Designing a minibinder for DNA polymerase III subunit chi

The target is DNA polymerase III subunit chi from Acidihalobacter: MNEATATRVDFYLLPTAEPLARLQFACKLADKALASGRRLHVLTGDRSECEMLGRLLWTYGDISFRPHAITDAGNTDYPITLGCTADSLTGGSALLNLAPDVPDHYALFDQIAEIVDENPDIKIRGREHYRLYRSYGCDLQHHALGQTS

The binder starts from this sequence: QLSEDDEEYLISLLNSLKQAQQQGSSDEEIERLISKFKFAIIFFADDEEKMREWYRRLREVLRRR

Structure prediction before any mutation:
Amino acid sequence: MNEATATRVDFYLLPTAEPLARLQFACKLADKALASGRRLHVLTGDRSECEMLGRLLWTYGDISFRPHAITDAGNTDYPITLGCTADSLTGGSALLNLAPDVPDHYALFDQIAEIVDENPDIKIRGREHYRLYRSYGCDLQHHALGQTS
Amino acid sequence: QLSEDDEEYLISLLNSLKQAQQQGSSDEEIERLISKFKFAIIFFADDEEKMREWYRRLREVLRRR
Repeated sequence: MNEATATRVDFYLLPTAEPLARLQFACKLADKALASGRRLHVLTGDRSECEMLGRLLWTYGDISFRPHAITDAGNTDYPITLGCTADSLTGGSALLNLAPDVPDHYALFDQIAEIVDENPDIKIRGREHYRLYRSYGCDLQHHALGQTS
Repeated sequence: QLSEDDEEYLISLLNSLKQAQQQGSSDEEIERLISKFKFAIIFFADDEEKMREWYRRLREVLRRR
């Protein structure tokens, strides 16, 4: 039996409120996972967001047709999976949480990414997520993109 | 929206920074604590006055007088 290691959580702060910025950054994180051979599950807040991200994974940036599958369980051979149902999470990958809540099954993942932007609702929920992960004893890392000092 | 828990967190980071300085911890560890503290201020503080108060406290710790 391995001792439980704390889940690492990386918070990415985007200095913009542009409507697609979080999803476009999610594509960049998917690129990073593909390049490193790391599996990534993306949990979105609803079906509309899931479908939008699916379209962006096909088309956005220099890498088109990123191999992915839409499944709430994340249980496929595809390196990137997308879903909008937290109850079906099984682990076995990194998690990118775009949903409004921290999933109850967060501890199944050794690595979680959170993307927060300047949209007020996203920022408020991002703070709540940070507090929750902190209370859970997670290993919190931060990436303040475009910030001075 | 600095909660009581948020403020306790900020204080704990300042204390860790003071301890790291006193123990002669590596420059990397000291910078990590400073970075985490600055991030927490920016991420949690809703208003500029609160941000300035916490930055003042950070500067006092860094002066080490």

All structures and outcomes here come from computation, and none from experiment.

Problem. Does S35N leave the binder's predicted affinity intact, relative to the starting design, our first reference?

Solution. No, predicted affinity drops. Ser35, on the binder's second helix, hydrogen bonds to the target's His142. Asparagine is also polar but longer, and may not fit as the binder currently sits. The candidate cannot be placed reliably on the target, so that remains a guess. Serine stays.

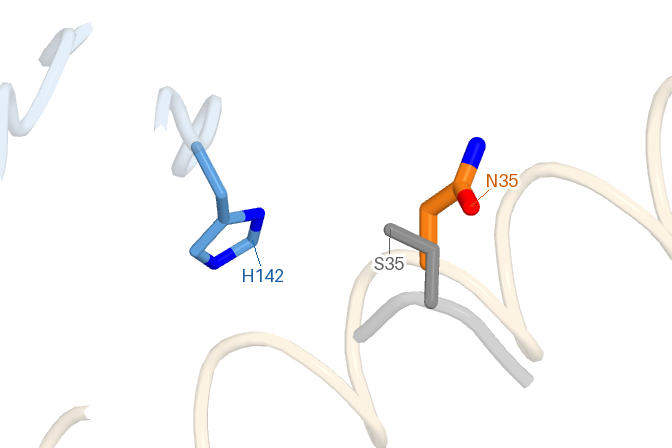
S35N beside the target's His142, with the old side chain in gray, the new one in orange and the target in blue. Throughout, dashed lines are the polar contacts of just the one model drawn; the text follows the consensus of the predictions, so the two can differ.

Problem. Is the Q21I variant predicted to bind more tightly than the reference?

Solution. No, less tightly. The binder's Gln21, on the first helix, has no lasting contact with the target, yet isoleucine here leaves the binding mode uncertain. Contacts offer no explanation, and the change is dropped.

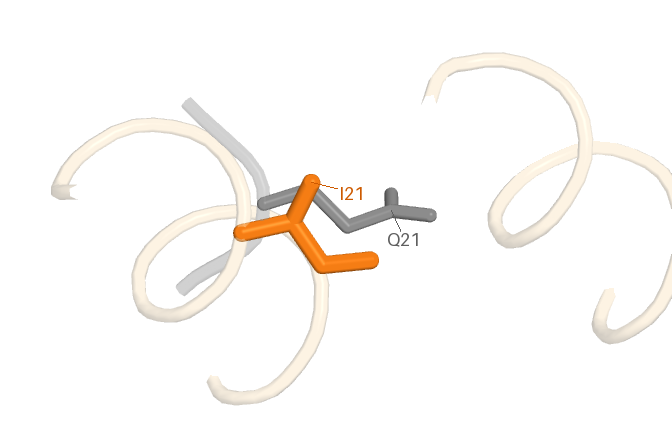
Q21I, with no target residue near enough to show.

Problem. Tell me whether F43L with L62M leaves predicted binding better or worse.

Solution. Better. On the binder's second helix, Phe43 lies against the target's Phe11, Leu13, Val116, Gly126, Arg127 and Tyr130. The smaller leucine keeps Leu13, Arg127 and Tyr130, along with a backbone hydrogen bond to Arg127. Position 62, on the third helix, stays out of contact.

Nearby, the binder's Phe39 gains the target's His143, and its Ile42 gains packing with Leu13 and a backbone hydrogen bond to Lys123, while Ser35 lets go of His142. Less bulk may let the helix settle differently, though this candidate cannot separate the two changes. Both enter the reference.

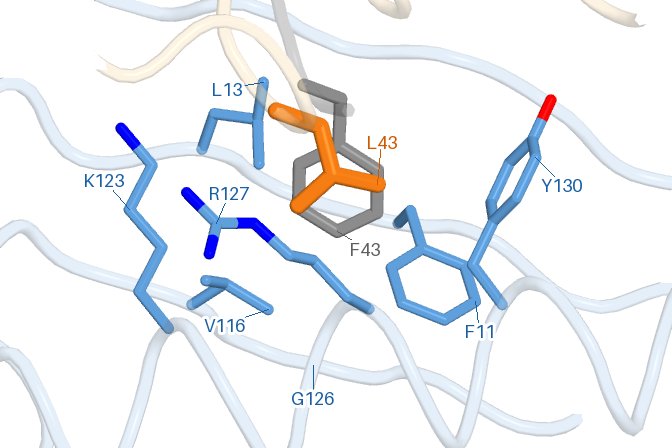
F43L among the target's Phe11, Leu13, Val116, Lys123, Gly126, Arg127 and Tyr130.

Problem. May I ask whether L33Q is bad news for predicted binding?

Solution. No, it is good news. Position 33 is on the binder's second helix, but neither the greasy leucine nor the polar glutamine steadily touches the target. Any benefit is presumably indirect, perhaps through how the binder's own helices pack. Gln33 is kept.

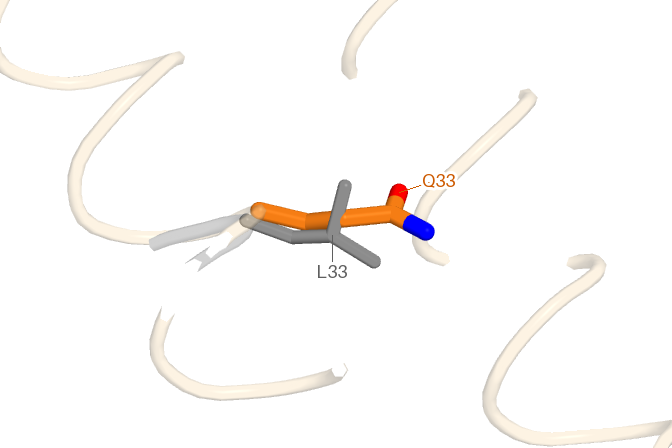
L33Q, with no target residue in drawing range.

Problem. Comment on whether F39S favours or disfavours binding in the model.

Solution. It strongly disfavours predicted binding. The binder's Phe39 spreads its ring across the target's Phe11, Leu13, Tyr130, His142 and His143. A small, polar serine cannot cover that largely aromatic and hydrophobic surface, which probably explains why no convincing complex emerges. Phenylalanine stays.

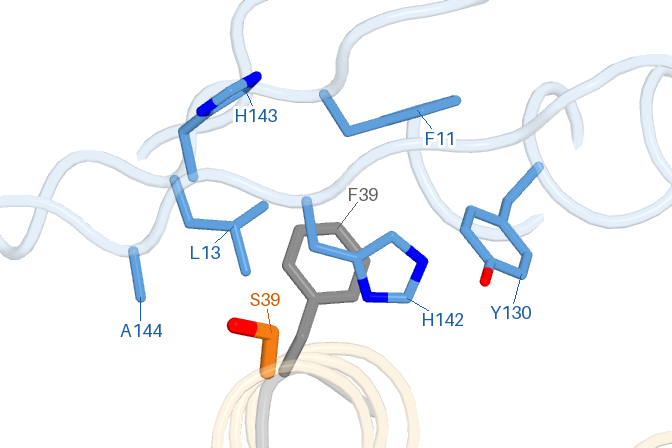
F39S with the target's Phe11, Leu13, Tyr130, His142, His143 and Ala144.

Problem. Does Y55F leave the computed affinity intact?

Solution. No, computed affinity actually increases. The change removes a hydroxyl from a ring on the binder's third helix. Neither ring makes steady contact with the target, so the interface does not account for the gain. Phenylalanine might sit more comfortably within the binder itself. It joins the reference.

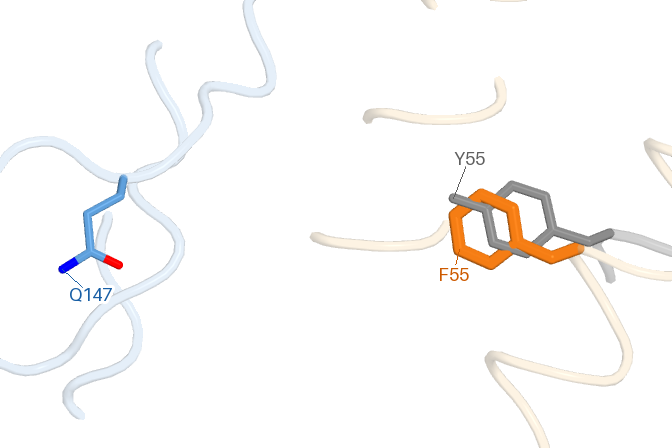
Y55F with the target's Gln147.

Problem. Is the L43F variant expected to bind more tightly than the reference?

Solution. No, far less tightly. The restored ring keeps leucine's contacts and adds the target's Val116 and Gly126, and the binder's Phe39 reaches Ala144. But the binder's Ile42 loses its backbone hydrogen bond to Lys123, and its Phe44 comes away from Arg131. The extra bulk seems to disturb the neighbours, so touching more of the target need not help. Made alone, this change shows that leucine is preferred here, and we retain it.

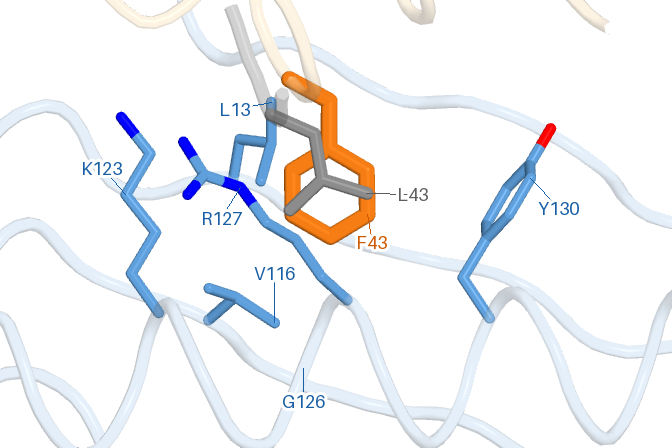
L43F among the target's Leu13, Val116, Lys123, Gly126, Arg127 and Tyr130.

Problem. Tell me whether S35N, A40V and I42L together make modelled binding better or worse.

Solution. Better. All three lie on the binder's second helix. Valine at 40 reaches the target's Tyr130, which alanine did not, and Leu42 preserves isoleucine's packing with Leu13 and backbone bond to Lys123. The binder's Phe39 gains Ala144, while its Tyr9 stops packing against Tyr130 and its Leu43 leaves Leu13.

Notice that S35N, unfavourable earlier, now replaces a serine that has already lost its target contacts, and asparagine makes none either. The added hydrophobic contact at 40 is a plausible source of the gain, but it is not tested alone. All three go forward.

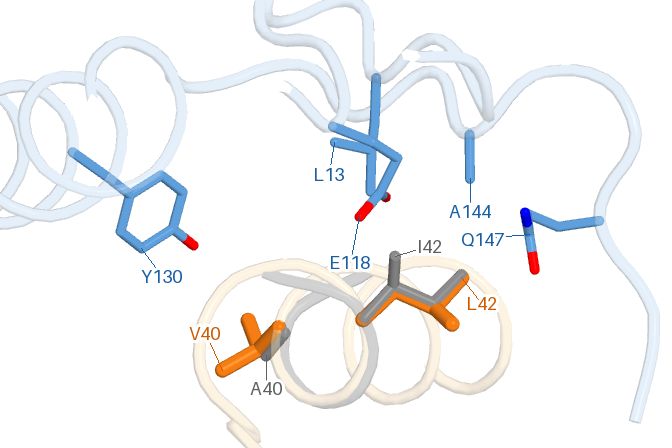
I42L and A40V with the target's Leu13, Glu118, Tyr130, Ala144 and Gln147.

Problem. Are Q1S, K38R and K50E bad news for predicted binding?

Solution. No, neither good nor bad. Serine at the binder's tip only grazes the target's Arg127 and Arg131, where glutamine had no steady contact. Positions 38 and 50, on the second and third helices, stay clear of the target, which may be why even a charge reversal passes unnoticed. The reference stands.

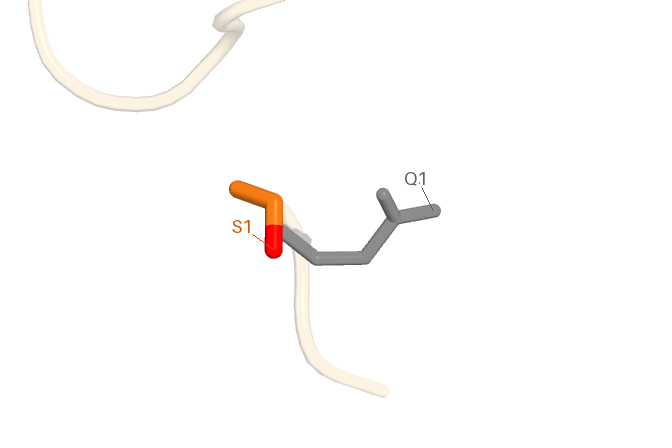
Q1S, with no target residue close enough to draw.

Problem. Comment on whether L42G, L43Q and F55T favour or disfavour computed binding.

Solution. They heavily disfavour it, and the model finds no dependable arrangement for the pair. Glycine removes the side chain that meets the target's Leu13 and tends to loosen helices. Glutamine puts a polar group where leucine rests on the target's Gly126, Arg127 and Tyr130. Threonine removes a ring from the binder's third helix. Any of these could contribute, and none is kept.

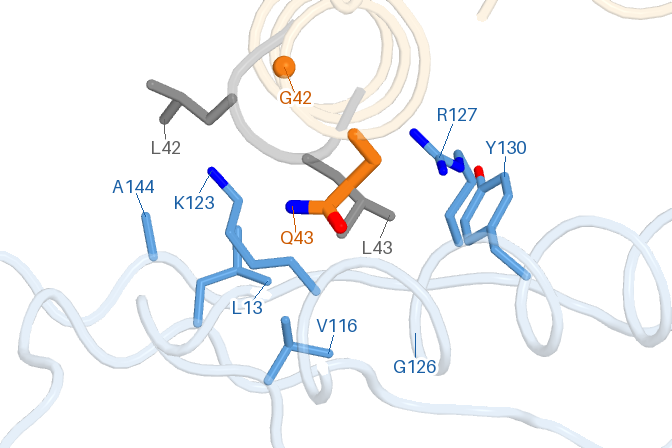
L43Q and L42G with the target's Leu13, Val116, Lys123, Gly126, Arg127, Tyr130 and Ala144.

Problem. Does R59E leave the expected affinity intact?

Solution. Yes, expected affinity is intact. This charge reversal is on the binder's third helix, where neither side chain engages the target. The binder's Tyr9 regains its packing with the target's Tyr130, but without a clear advantage, so we keep Arg59.

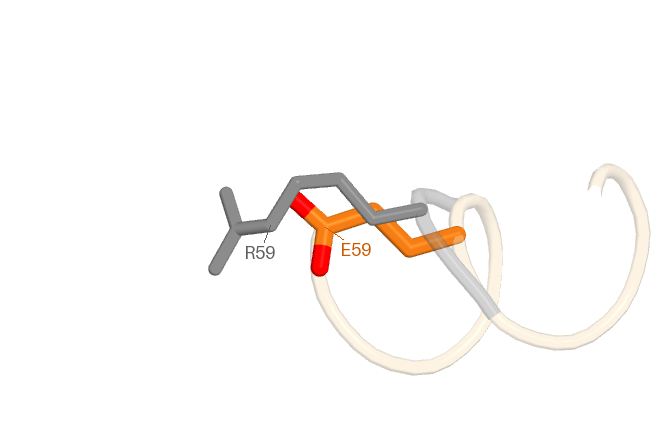
R59E, with no target residue nearby to show.

Problem. Is the variant with D6N, L43F and D46S predicted to bind more tightly than the reference?

Solution. No, much less tightly, and its placement becomes unreliable. Asparagine lacks the charge that lets Asp6, on the binder's first helix, form a salt bridge with the target's Arg131. Serine removes another negative charge from the loop, where Asp46 just brushes the target's Arg127. Losing acids near arginines could hurt, but L43F was already very costly alone, so their share is unknown. The candidate is set aside.

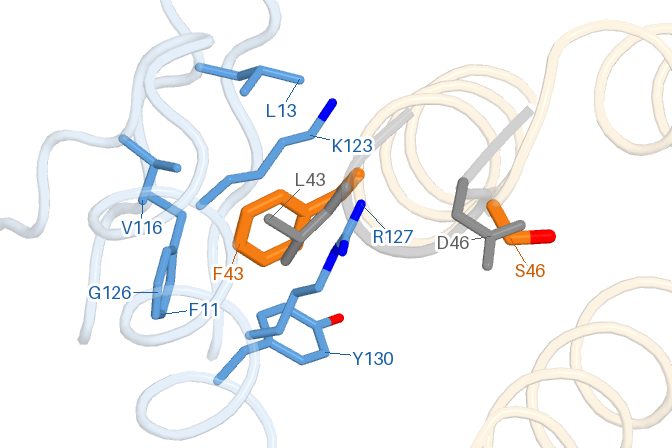
L43F and D46S with the target's Phe11, Leu13, Val116, Lys123, Gly126, Arg127 and Tyr130.

Problem. Tell me whether K38R, E48P and M51K leave predicted binding better or worse.

Solution. Better. None of these positions holds a contact with the target before or after, but other binder residues adjust. Asn35 now hydrogen bonds to the backbone of the target's His142, Asp46 forms a salt bridge with Lys123, and Tyr9 packs against Tyr130. Proline at the start of the third helix may steady the adjoining loop that carries Asp46, though no change can be singled out. The trio enters the reference.

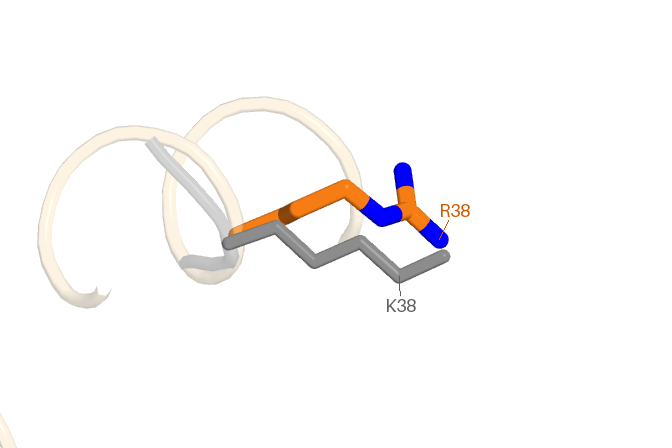
K38R, with no target residue close enough to appear.

Problem. I would like to ask whether N35F with K36H is bad news for modelled binding.

Solution. Yes, it is bad news. Phenylalanine's side chain cannot replace the hydrogen bond from the binder's Asn35 to the backbone of the target's His142, and it finds no other partner. Histidine at 36 packs against His142, as lysine did, and adds hydrogen bonds to it and to Tyr130. Meanwhile, the binder's Asp46 loses its salt bridge with Lys123. The new bonds apparently fail to offset the losses, and neither change is adopted.

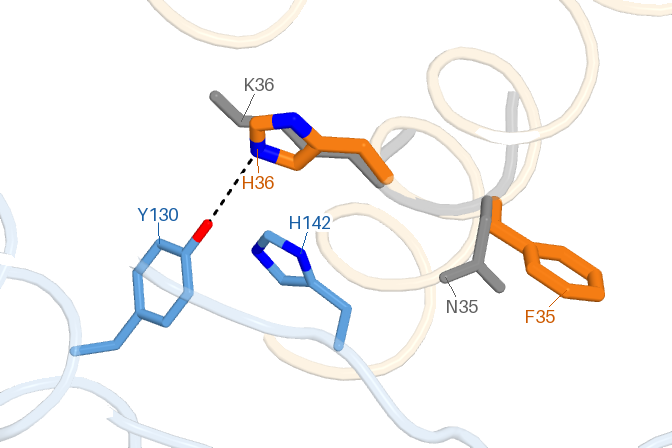
K36H and N35F with the target's Tyr130 and His142.

Problem. Comment on whether F39H, V40A and L43F favour or disfavour predicted binding.

Solution. They disfavour it greatly, leaving no trustworthy model of the complex. Histidine puts a more polar ring on the broad patch covered by the binder's Phe39. Alanine shortens the side chain that reaches the target's Tyr130, and position 43 again carries the bulky ring. That last change might suffice to explain the result, so the others cannot be judged separately. The reference is unchanged.

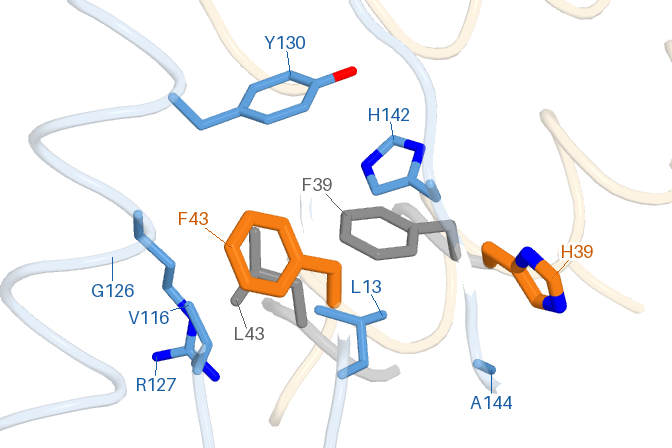
L43F and F39H with the target's Leu13, Val116, Gly126, Arg127, Tyr130, His142 and Ala144.

Problem. Do E4P, D5E and K50E leave the predicted affinity intact?

Solution. Yes, predicted affinity is about the same. On the binder's first helix, Pro4 makes no steady contact and the longer Glu5 only skims the target's Arg134. Position 50 remains out of contact, while the binder's Lys51 comes near the like-charged Lys123 of the target. These peripheral shifts seem to amount to little, and the changes are not kept.

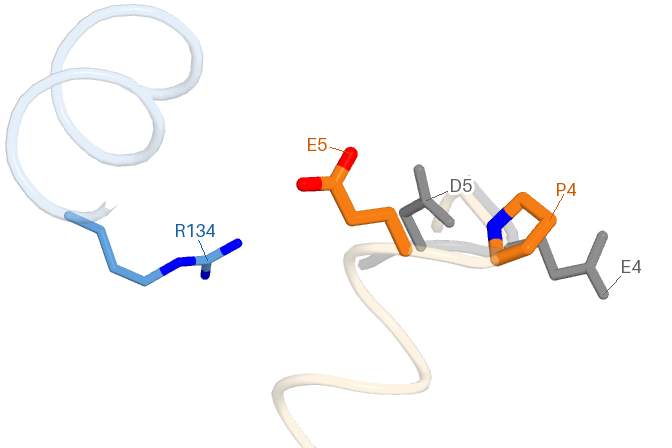
D5E and E4P with the target's Arg134.

The best design is therefore the reference established by K38R, E48P and M51K, which also carries L33Q, S35N, A40V, I42L, F43L, Y55F and L62M. It is predicted to bind far better than the starting design, with a confidently modelled interface.

Its sequence is: QLSEDDEEYLISLLNSLKQAQQQGSSDEEIERQINKFRFVILLFADDPEKKREWFRRLREVMRRR

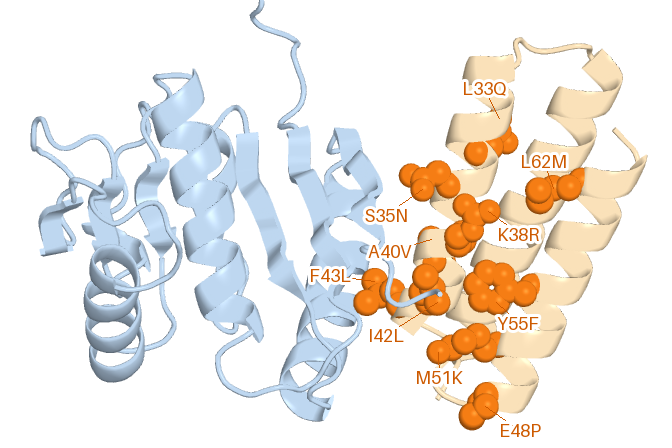
The final complex, with the target in pale blue, the binder in pale orange and side chains that differ from the start as orange spheres.

So what does this target want? The predictions favour a hydrophobic face on the binder's second helix. Its centre is a large nonpolar ring, Phe39, covering the target's Phe11, Leu13, Tyr130, His142, His143 and Ala144. Position 43 does better with leucine than with phenylalanine against the target's Arg127 and Tyr130. The binder's Val40 and Phe44 add packing around Tyr130, while Leu42 and Leu43 make backbone hydrogen bonds to the target's Lys123 and Arg127.

Around that face, the favoured design places acids opposite the target's positive charges: Asp6 with Arg131, and Asp46 with Lys123 and Arg127. The binder's Tyr9 meets Tyr130 and Arg134, and its Asn35 and Lys36 meet His142, although asparagine's suitability depends on the surrounding changes. Away from the interface, Gln33 and Phe55 each help for reasons the contacts do not reveal.

The predictions argue against a small polar residue at 39, phenylalanine at 43, isoleucine at 21, and stripping the hydrophobic side chains from 42, 43 and 55 together. They show little to gain from reversing peripheral charges.